# Designing a nanobody against PhnH

The target is the phosphonate C-P lyase system protein PhnH from Holdemania.

Target sequence: MNKEQVYSLHRVYRKVLDAMARPGTIQSLQEESAMIRLDGGCLPAAQCLIQLLLDADTTFCAFSADEALERKISQLTYCPIRPLEKAAYVLVTKSVAAALPSVIEQVSGGTLEDPQLGATLIVECSALKSGGELVLKGPGIQEAVRCQIETRAGWIEARAEKNAEFPLGVDLIFVDPKGQLLCLPRTTQISKEAEAWPM

Starting nanobody, numbered sequentially along the chain: QVQLQESGGGLVQAGGSLRLSCAGSGRTSRLRWTAWFRQAPGKEREFVSSIKRRSNMIVYRDSVKGRFTIARDNAANAVYLQMNSLKPEDTAVYYCAASERFSRYDYWGQGTQVTVSS

A model of the two together, with the target as the first chain:
């Protein structure tokens, strides 16, 4: 890895750290994504996260219409592939966005002894800053934050069920084709704009 | 099942140096990142530096780059933060944190006070 790629990964690191600390805020990986050339199968921003997060000391699986993607990622990162229910990182590409609710249901949410075993999902969406408006609350949010994530329906409900009992659950990292990044830790509460608020 | 303990804090004059240590115990074999954060009174906790276990990838907050050095001693199961050219603005409680997945720091120490006087 050359010096420019190393500096790029340092910026990706800082941006993911910030996005996790302030859920629902947008970070841009556009500069970092422009420096990565992909054979296809996943978004350039997803590849930035793959290079940052995956190595021989963790595990993953990937869902894509590109059947070769998972093997290519494993060869690039030396990260071993594991079954969905045991993988630490799970990539869900835009090509199979409809699978996200089912993937969330099947991934590890951790155990009470080892809640850190809950999966982190890297999710490609159609767009950030468009789609139905969501209201976020929880750690890292003063009162409420609004965000928009354009993708197939059903993931919010599946996530709510998976994350129902703290400290168990999963963390989600969304990226879009413009290189935008948004994080939803398991502790973030999500409601749809049209839902009635509890009194 | 991981415990982190910071040491090495104290009072130092501006321009001086301190070396912080973070000792890990318990199931540390799965930790992939160790980081230092700091928090001054009335301010949000902020990132200072981190080191990845295998690749020796090291990241610094811009304001400490060139003055602070993070290092890992695998035999001692410890991470160090060498702080040189200290400034009053570096005054804070310094926390060691560790993660199996860098996006979440699951384990935190109790903190060690660093005070830099004018």

All structures and binding outcomes here are computed by a model, not measured.

## 1. R32Y and E100D

In the starting binder, our first incumbent, R32 in CDR1 rests against target D57 and T58, while E100 in CDR3 hydrogen-bonds to target Q116. Mutating both is predicted to be severely damaging. The variant has no reliable pose. Removing a positive charge beside an aspartate may hurt, but either mutation could be responsible.

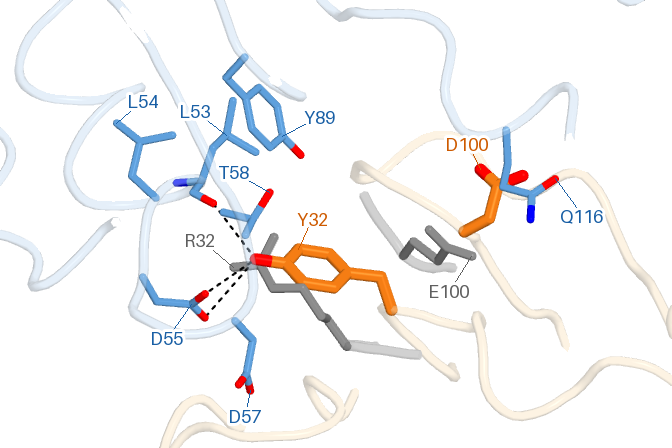
R32Y and E100D near target D55, D57, T58 and Q116, with old side chains gray, new ones orange and target residues blue. These views use one predicted model apiece and draw its polar contacts as dashes; the discussion ignores those that don't recur across predictions.

## 2. W33F

Binder W33 in CDR1 lies against target Y13. With phenylalanine here, predicted affinity falls sharply. The model cannot place the binder confidently, suggesting that the larger ring matters in these particular surroundings.

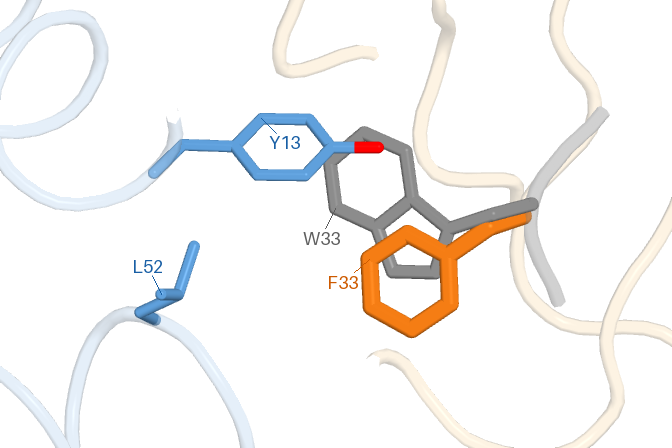
W33F with target Y13 and L52.

## 3. R30I, M57I and D106N

Binder M57 in CDR2 contacts target L9, H10 and L52, whereas R30 and D106 only graze target L117 and Q116, respectively. The variant comes out far behind in the prediction. No dependable pose remains to show which mutation is at fault.

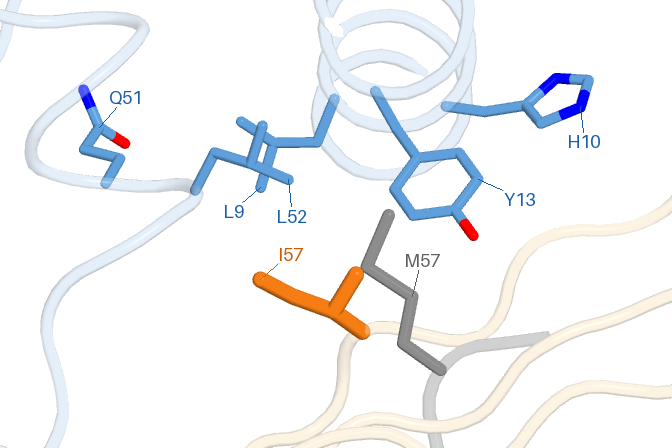
M57I with target L9, H10, Y13 and L52.

## 4. I58T and E100V

Binder I58 in CDR2 hydrogen-bonds through its backbone to target H10, and E100 bonds to target Q116. This pair is predicted to be advantageous and becomes the incumbent.

Binder T58 keeps the backbone bond, V100 lies against Q116 without a hydrogen bond, and R32 gains a bond to target Y89. Shedding a charge that is costly to desolvate may help, although neither mutation is tested alone.

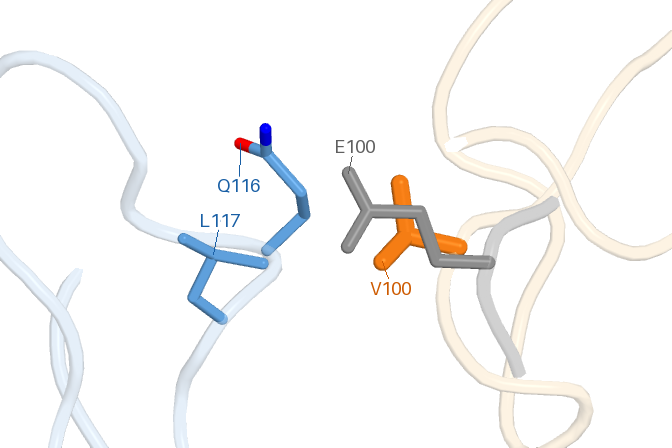
E100V with target Q116 and L117.

## 5. R32E, M57S and R101T

Binder R32 now forms a salt bridge with target D55 and hydrogen-bonds to Y89 and the L53 backbone. Binder M57 covers target L9 and H10, and R101 in CDR3 lies along target A88, Y89 and L117. The variant is greatly inferior by the score and finds no convincing pose. Glutamate might be repelled by D55, while the two shorter side chains could sacrifice packing.

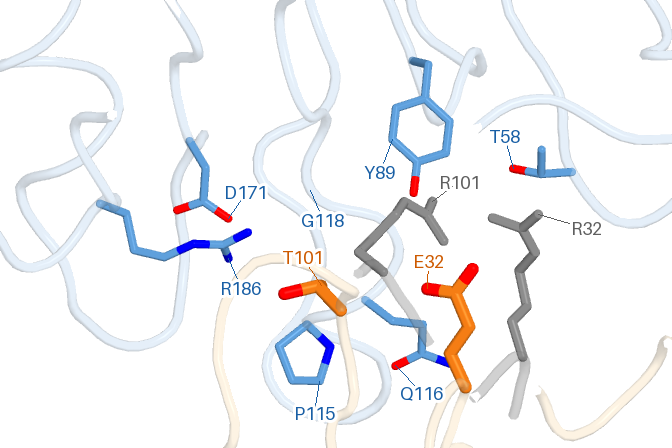
R101T and R32E with target T58, Y89, Q116 and G118.

## 6. R27L, S50Y and S103L

Binder R27 pairs with target D114, S50 hydrogen-bonds to target Y13, and S103 in CDR3 bonds to target T120 and D171. Predicted affinity falls steeply, and the binding mode becomes uncertain. All three replacements give up polar contacts, and bulkier residues may not fit where the serines sit.

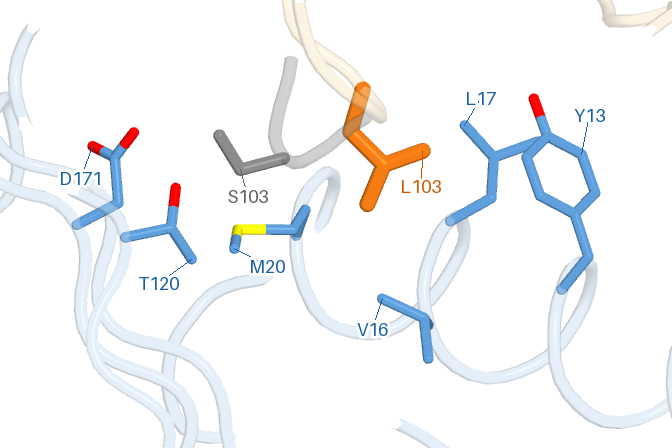
S103L with target M20, T120 and D171.

## 7. R54K, R101S and S103V

Binder R54 in CDR2 forms a salt bridge with target D57, R101 rests on target A88, Y89 and L117, and S103 bonds to target T120 and D171. The combination is predicted to be tolerated, scoring about level, and is not carried forward.

Binder K54 preserves the salt bridge, S101 makes a backbone bond to Y89, and V103 contacts target M20, T120 and D171 without hydrogen bonds. Gains may offset losses, but these three original side chains appear replaceable.

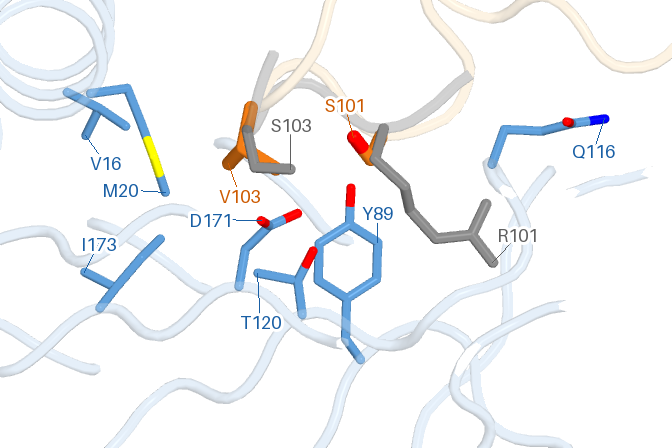
S103V and R101S with target M20, Y89, T120 and D171.

## 8. R53K, R101L and F102L

Binder R53 only brushes target D57, and R101 lies along target A88, Y89 and L117. Binder F102 sits among target Y13, V16, L17, L52 and L53. This variant comes out ahead in the prediction and replaces the incumbent.

Binder K53 has no persistent contact. L101 covers A88 and Y89 and bonds to Y89 through its backbone, while L102 retains Y13, L52 and L53. Leucine plausibly suits these largely nonpolar surfaces, but the credit cannot be divided.

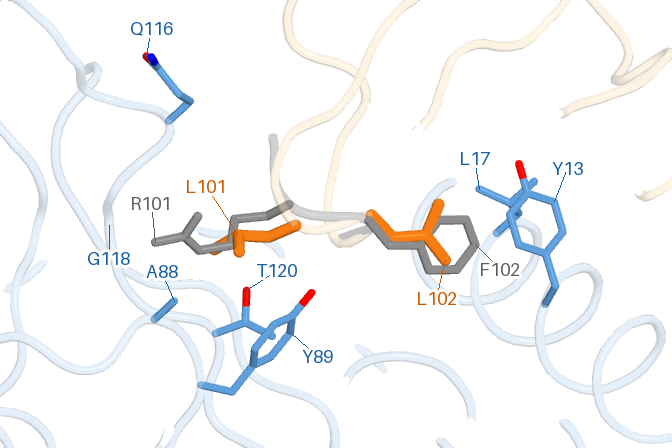
R101L and F102L with target Y13, L17, A88 and Y89.

## 9. S103G and D106T

In the binder's CDR3, S103 touches target M20 and bonds to T120 and D171, while D106 leans on target Q116. The mutations are predicted to be very damaging, leaving no trustworthy pose. Since the valine variant managed without the serine's bonds, lost packing or a looser loop seems likelier, though D106T may contribute.

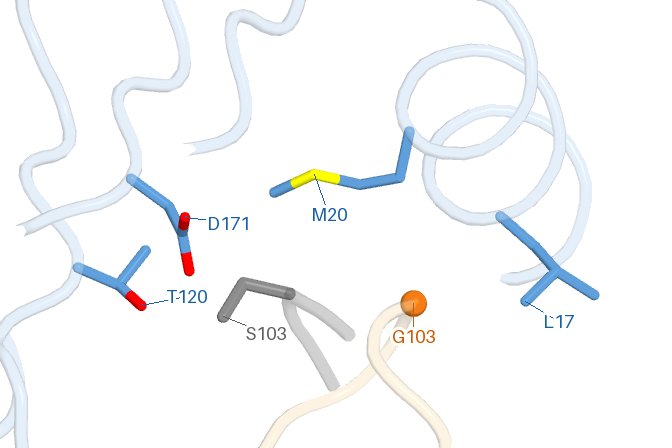
S103G with target M20, T120 and D171.

## 10. Y105G

Binder Y105 in CDR3 hydrogen-bonds to target Y13 and rests on L17. Glycine is far inferior by the score. The pose is unresolved, probably because removing the whole side chain leaves a gap and makes the loop more flexible.

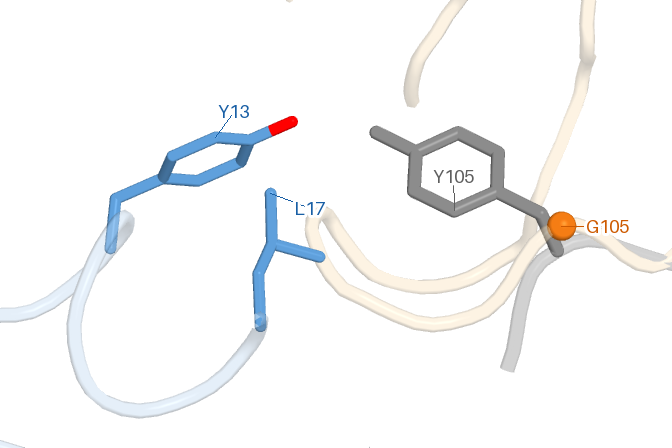
Y105G laid onto the incumbent's pose, with target Y13 and L17.

## 11. R32K, W33F and Y105V

Binder R32 holds target L53, D55 and Y89 through polar contacts, W33 now only skims the surface around target Y13, and Y105 touches target Y13 and L17. The variant finishes well behind in the prediction, without a credible pose. Lysine keeps the charge but may not reproduce arginine's hydrogen bonds, and shrinking both aromatic residues could also hurt.

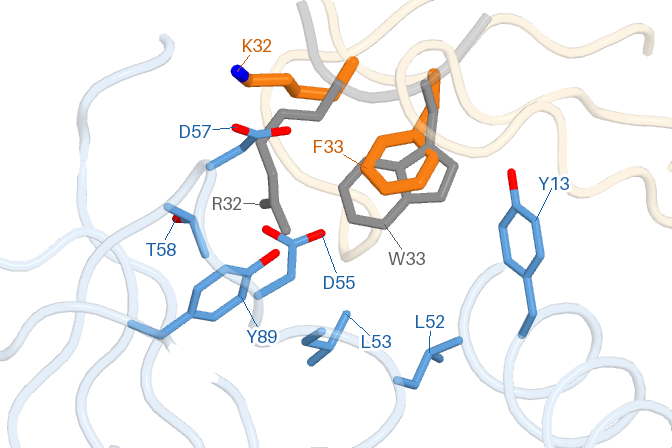
R32K and W33F with target Y13, L53, D55 and Y89.

## 12. R32D, L101V and Y105S

These mutations replace binder R32 at target D55, binder L101 at target A88 and Y89, and binder Y105 at target Y13 and L17. Predicted affinity falls heavily, and no reliable complex emerges. Charge repulsion and lost nonpolar contact are both plausible causes.

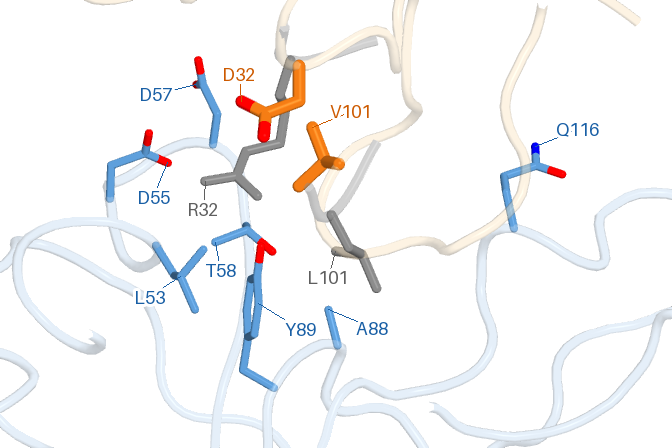
L101V and R32D laid onto the incumbent's pose, with target D55, D57, A88 and Y89.

## 13. Y105W

Binder Y105 bonds to target Y13 and lies against L17. Tryptophan proves superior by the score, giving a new incumbent.

W105 loses the bond and only grazes L17, so its own contacts do not explain the gain. Elsewhere, binder I51 and K52 gain backbone bonds to Y13, while binder T58 loses its bond to target H10. Together with the glycine result, this suggests that aromatic bulk helps position the binder.

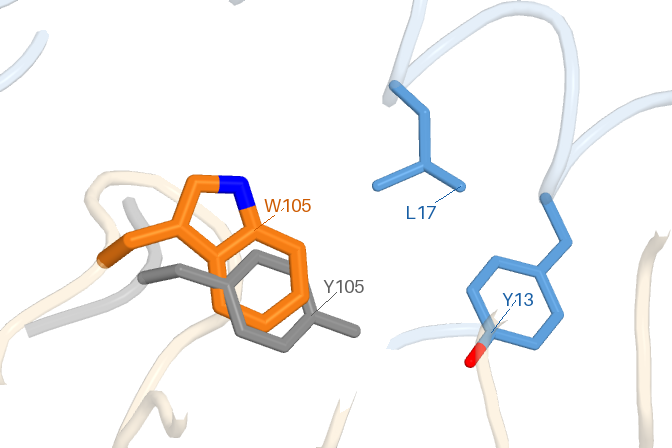
Y105W with target Y13 and L17.

## 14. R54Y

Binder R54 touches target D55 and forms a salt bridge with D57. Tyrosine is predicted to be strongly damaging. Y54 still touches D57, but the salt bridge disappears, as do the backbone bonds from binder I51 and K52 to target Y13. Since the lysine variant was tolerated, positive charge probably matters at this acidic loop.

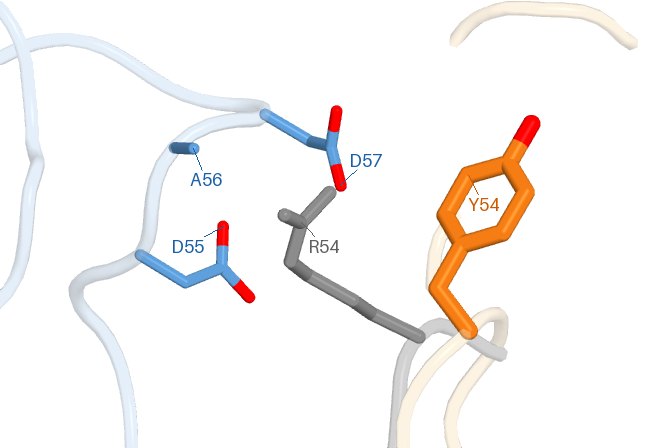
R54Y with target D55, A56 and D57.

## 15. V59H

Binder V59 in CDR2 sits against Y13 and R14 on a target helix. With histidine, the design comes out far behind in the prediction. There is no confident placement to inspect, but a larger, polar ring may crowd the helix.

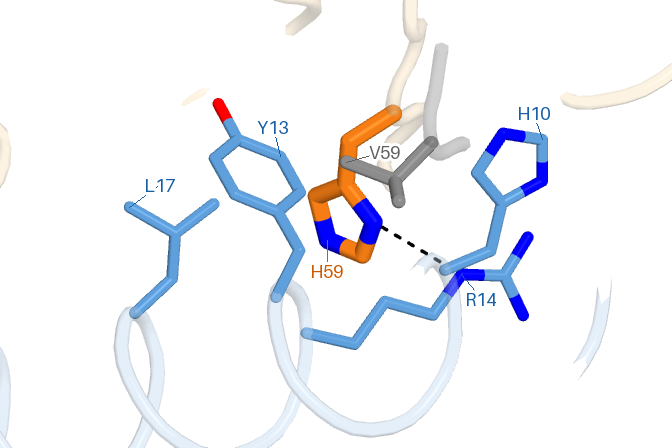
V59H with target H10, Y13, R14 and L17.

## 16. L31V, W33F and M57I

Binder L31 has no lasting target contact, W33 now meets target Y13, L52 and L53, and M57 covers target L9, H10 and Y13. Predicted affinity rises, and the variant becomes the incumbent.

Binder V31 still makes no steady contact, F33 keeps only Y13, and I57 retains methionine's partners. Binder K52 now lies against target Y13 and L52, and binder T58 regains its bond to H10. W33F was damaging alone and M57I belonged to a losing variant, so their effects probably depend on the surrounding mutations.

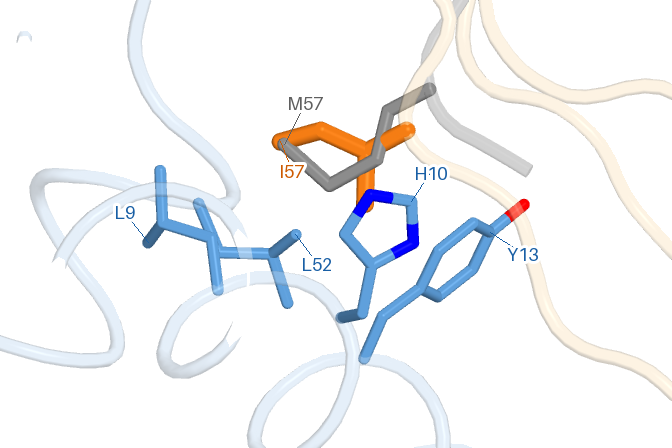
M57I with target L9, H10, Y13 and L52.

## 17. T58P and L101K

Binder T58 makes a backbone bond to target H10, and L101 covers target A88 and Y89. The pair is markedly inferior by the score, so the incumbent stays.

Binder P58 touches H10 without the bond. K101 keeps leucine's contacts and adds bonds to the target backbone at Q116 and G118. Proline may distort CDR2, or burying lysine's charge may cost more than those bonds repay.

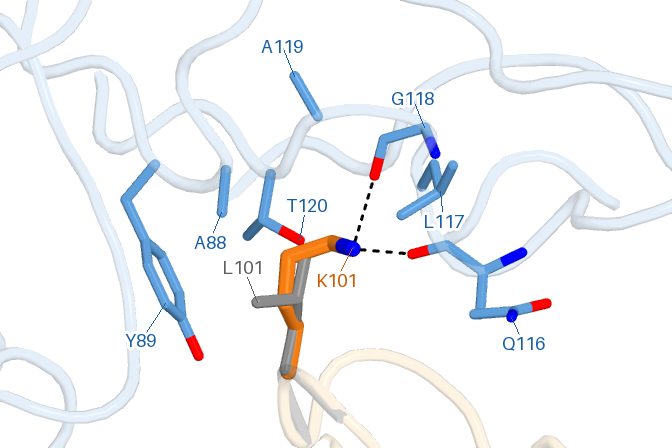
L101K with target A88, Y89, Q116 and G118.

## What this target wants

The best design is variant 16, which carries L31V, W33F, R53K, M57I, I58T, E100V, R101L, F102L and Y105W. It has a confidently modelled interface and is far superior to the start by the score.

Final sequence: QVQLQESGGGLVQAGGSLRLSCAGSGRTSRVRFTAWFRQAPGKEREFVSSIKKRSNITVYRDSVKGRFTIARDNAANAVYLQMNSLKPEDTAVYYCAASVLLSRWDYWGQGTQVTVSS

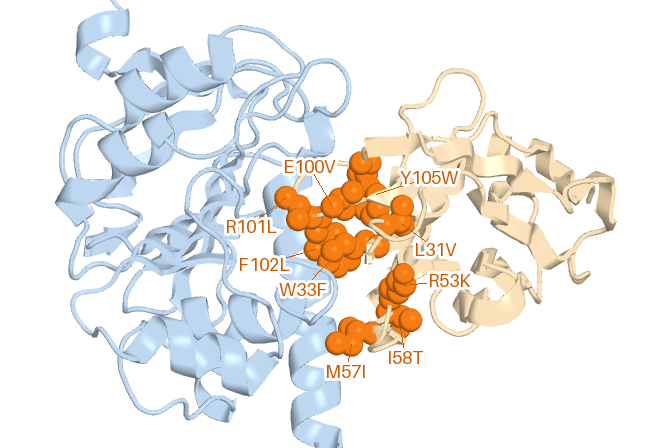
The final complex, with the target pale blue, the binder pale orange and side chains that differ from the start as orange spheres.

The predictions favor nonpolar cover for the target helix bearing L9, Y13 and L17, supplied by binder F33, I57, V59, L102 and W105. Position 105 appears to want a large aromatic residue and 59 a compact one, while the choice at 33 depends on context. Binder S50 adds a hydrogen bond to target Y13, and D62 a salt bridge with target R14.

Beside target D55 and D57, the predictions favor positive charge, retained at binder R32, K52 and R54. In CDR3, the better-scoring designs place valine at 100 against target Q116, leucine at 101 against target A88 and Y89, and a small serine at 103 beside target T120 and D171.

The predictions argue against losing the charge at binder 54, putting histidine at 59 or stripping the side chain from 105. Replacing R32, putting glycine at 103 and putting proline at 58 also look risky, although these were tested only alongside other mutations.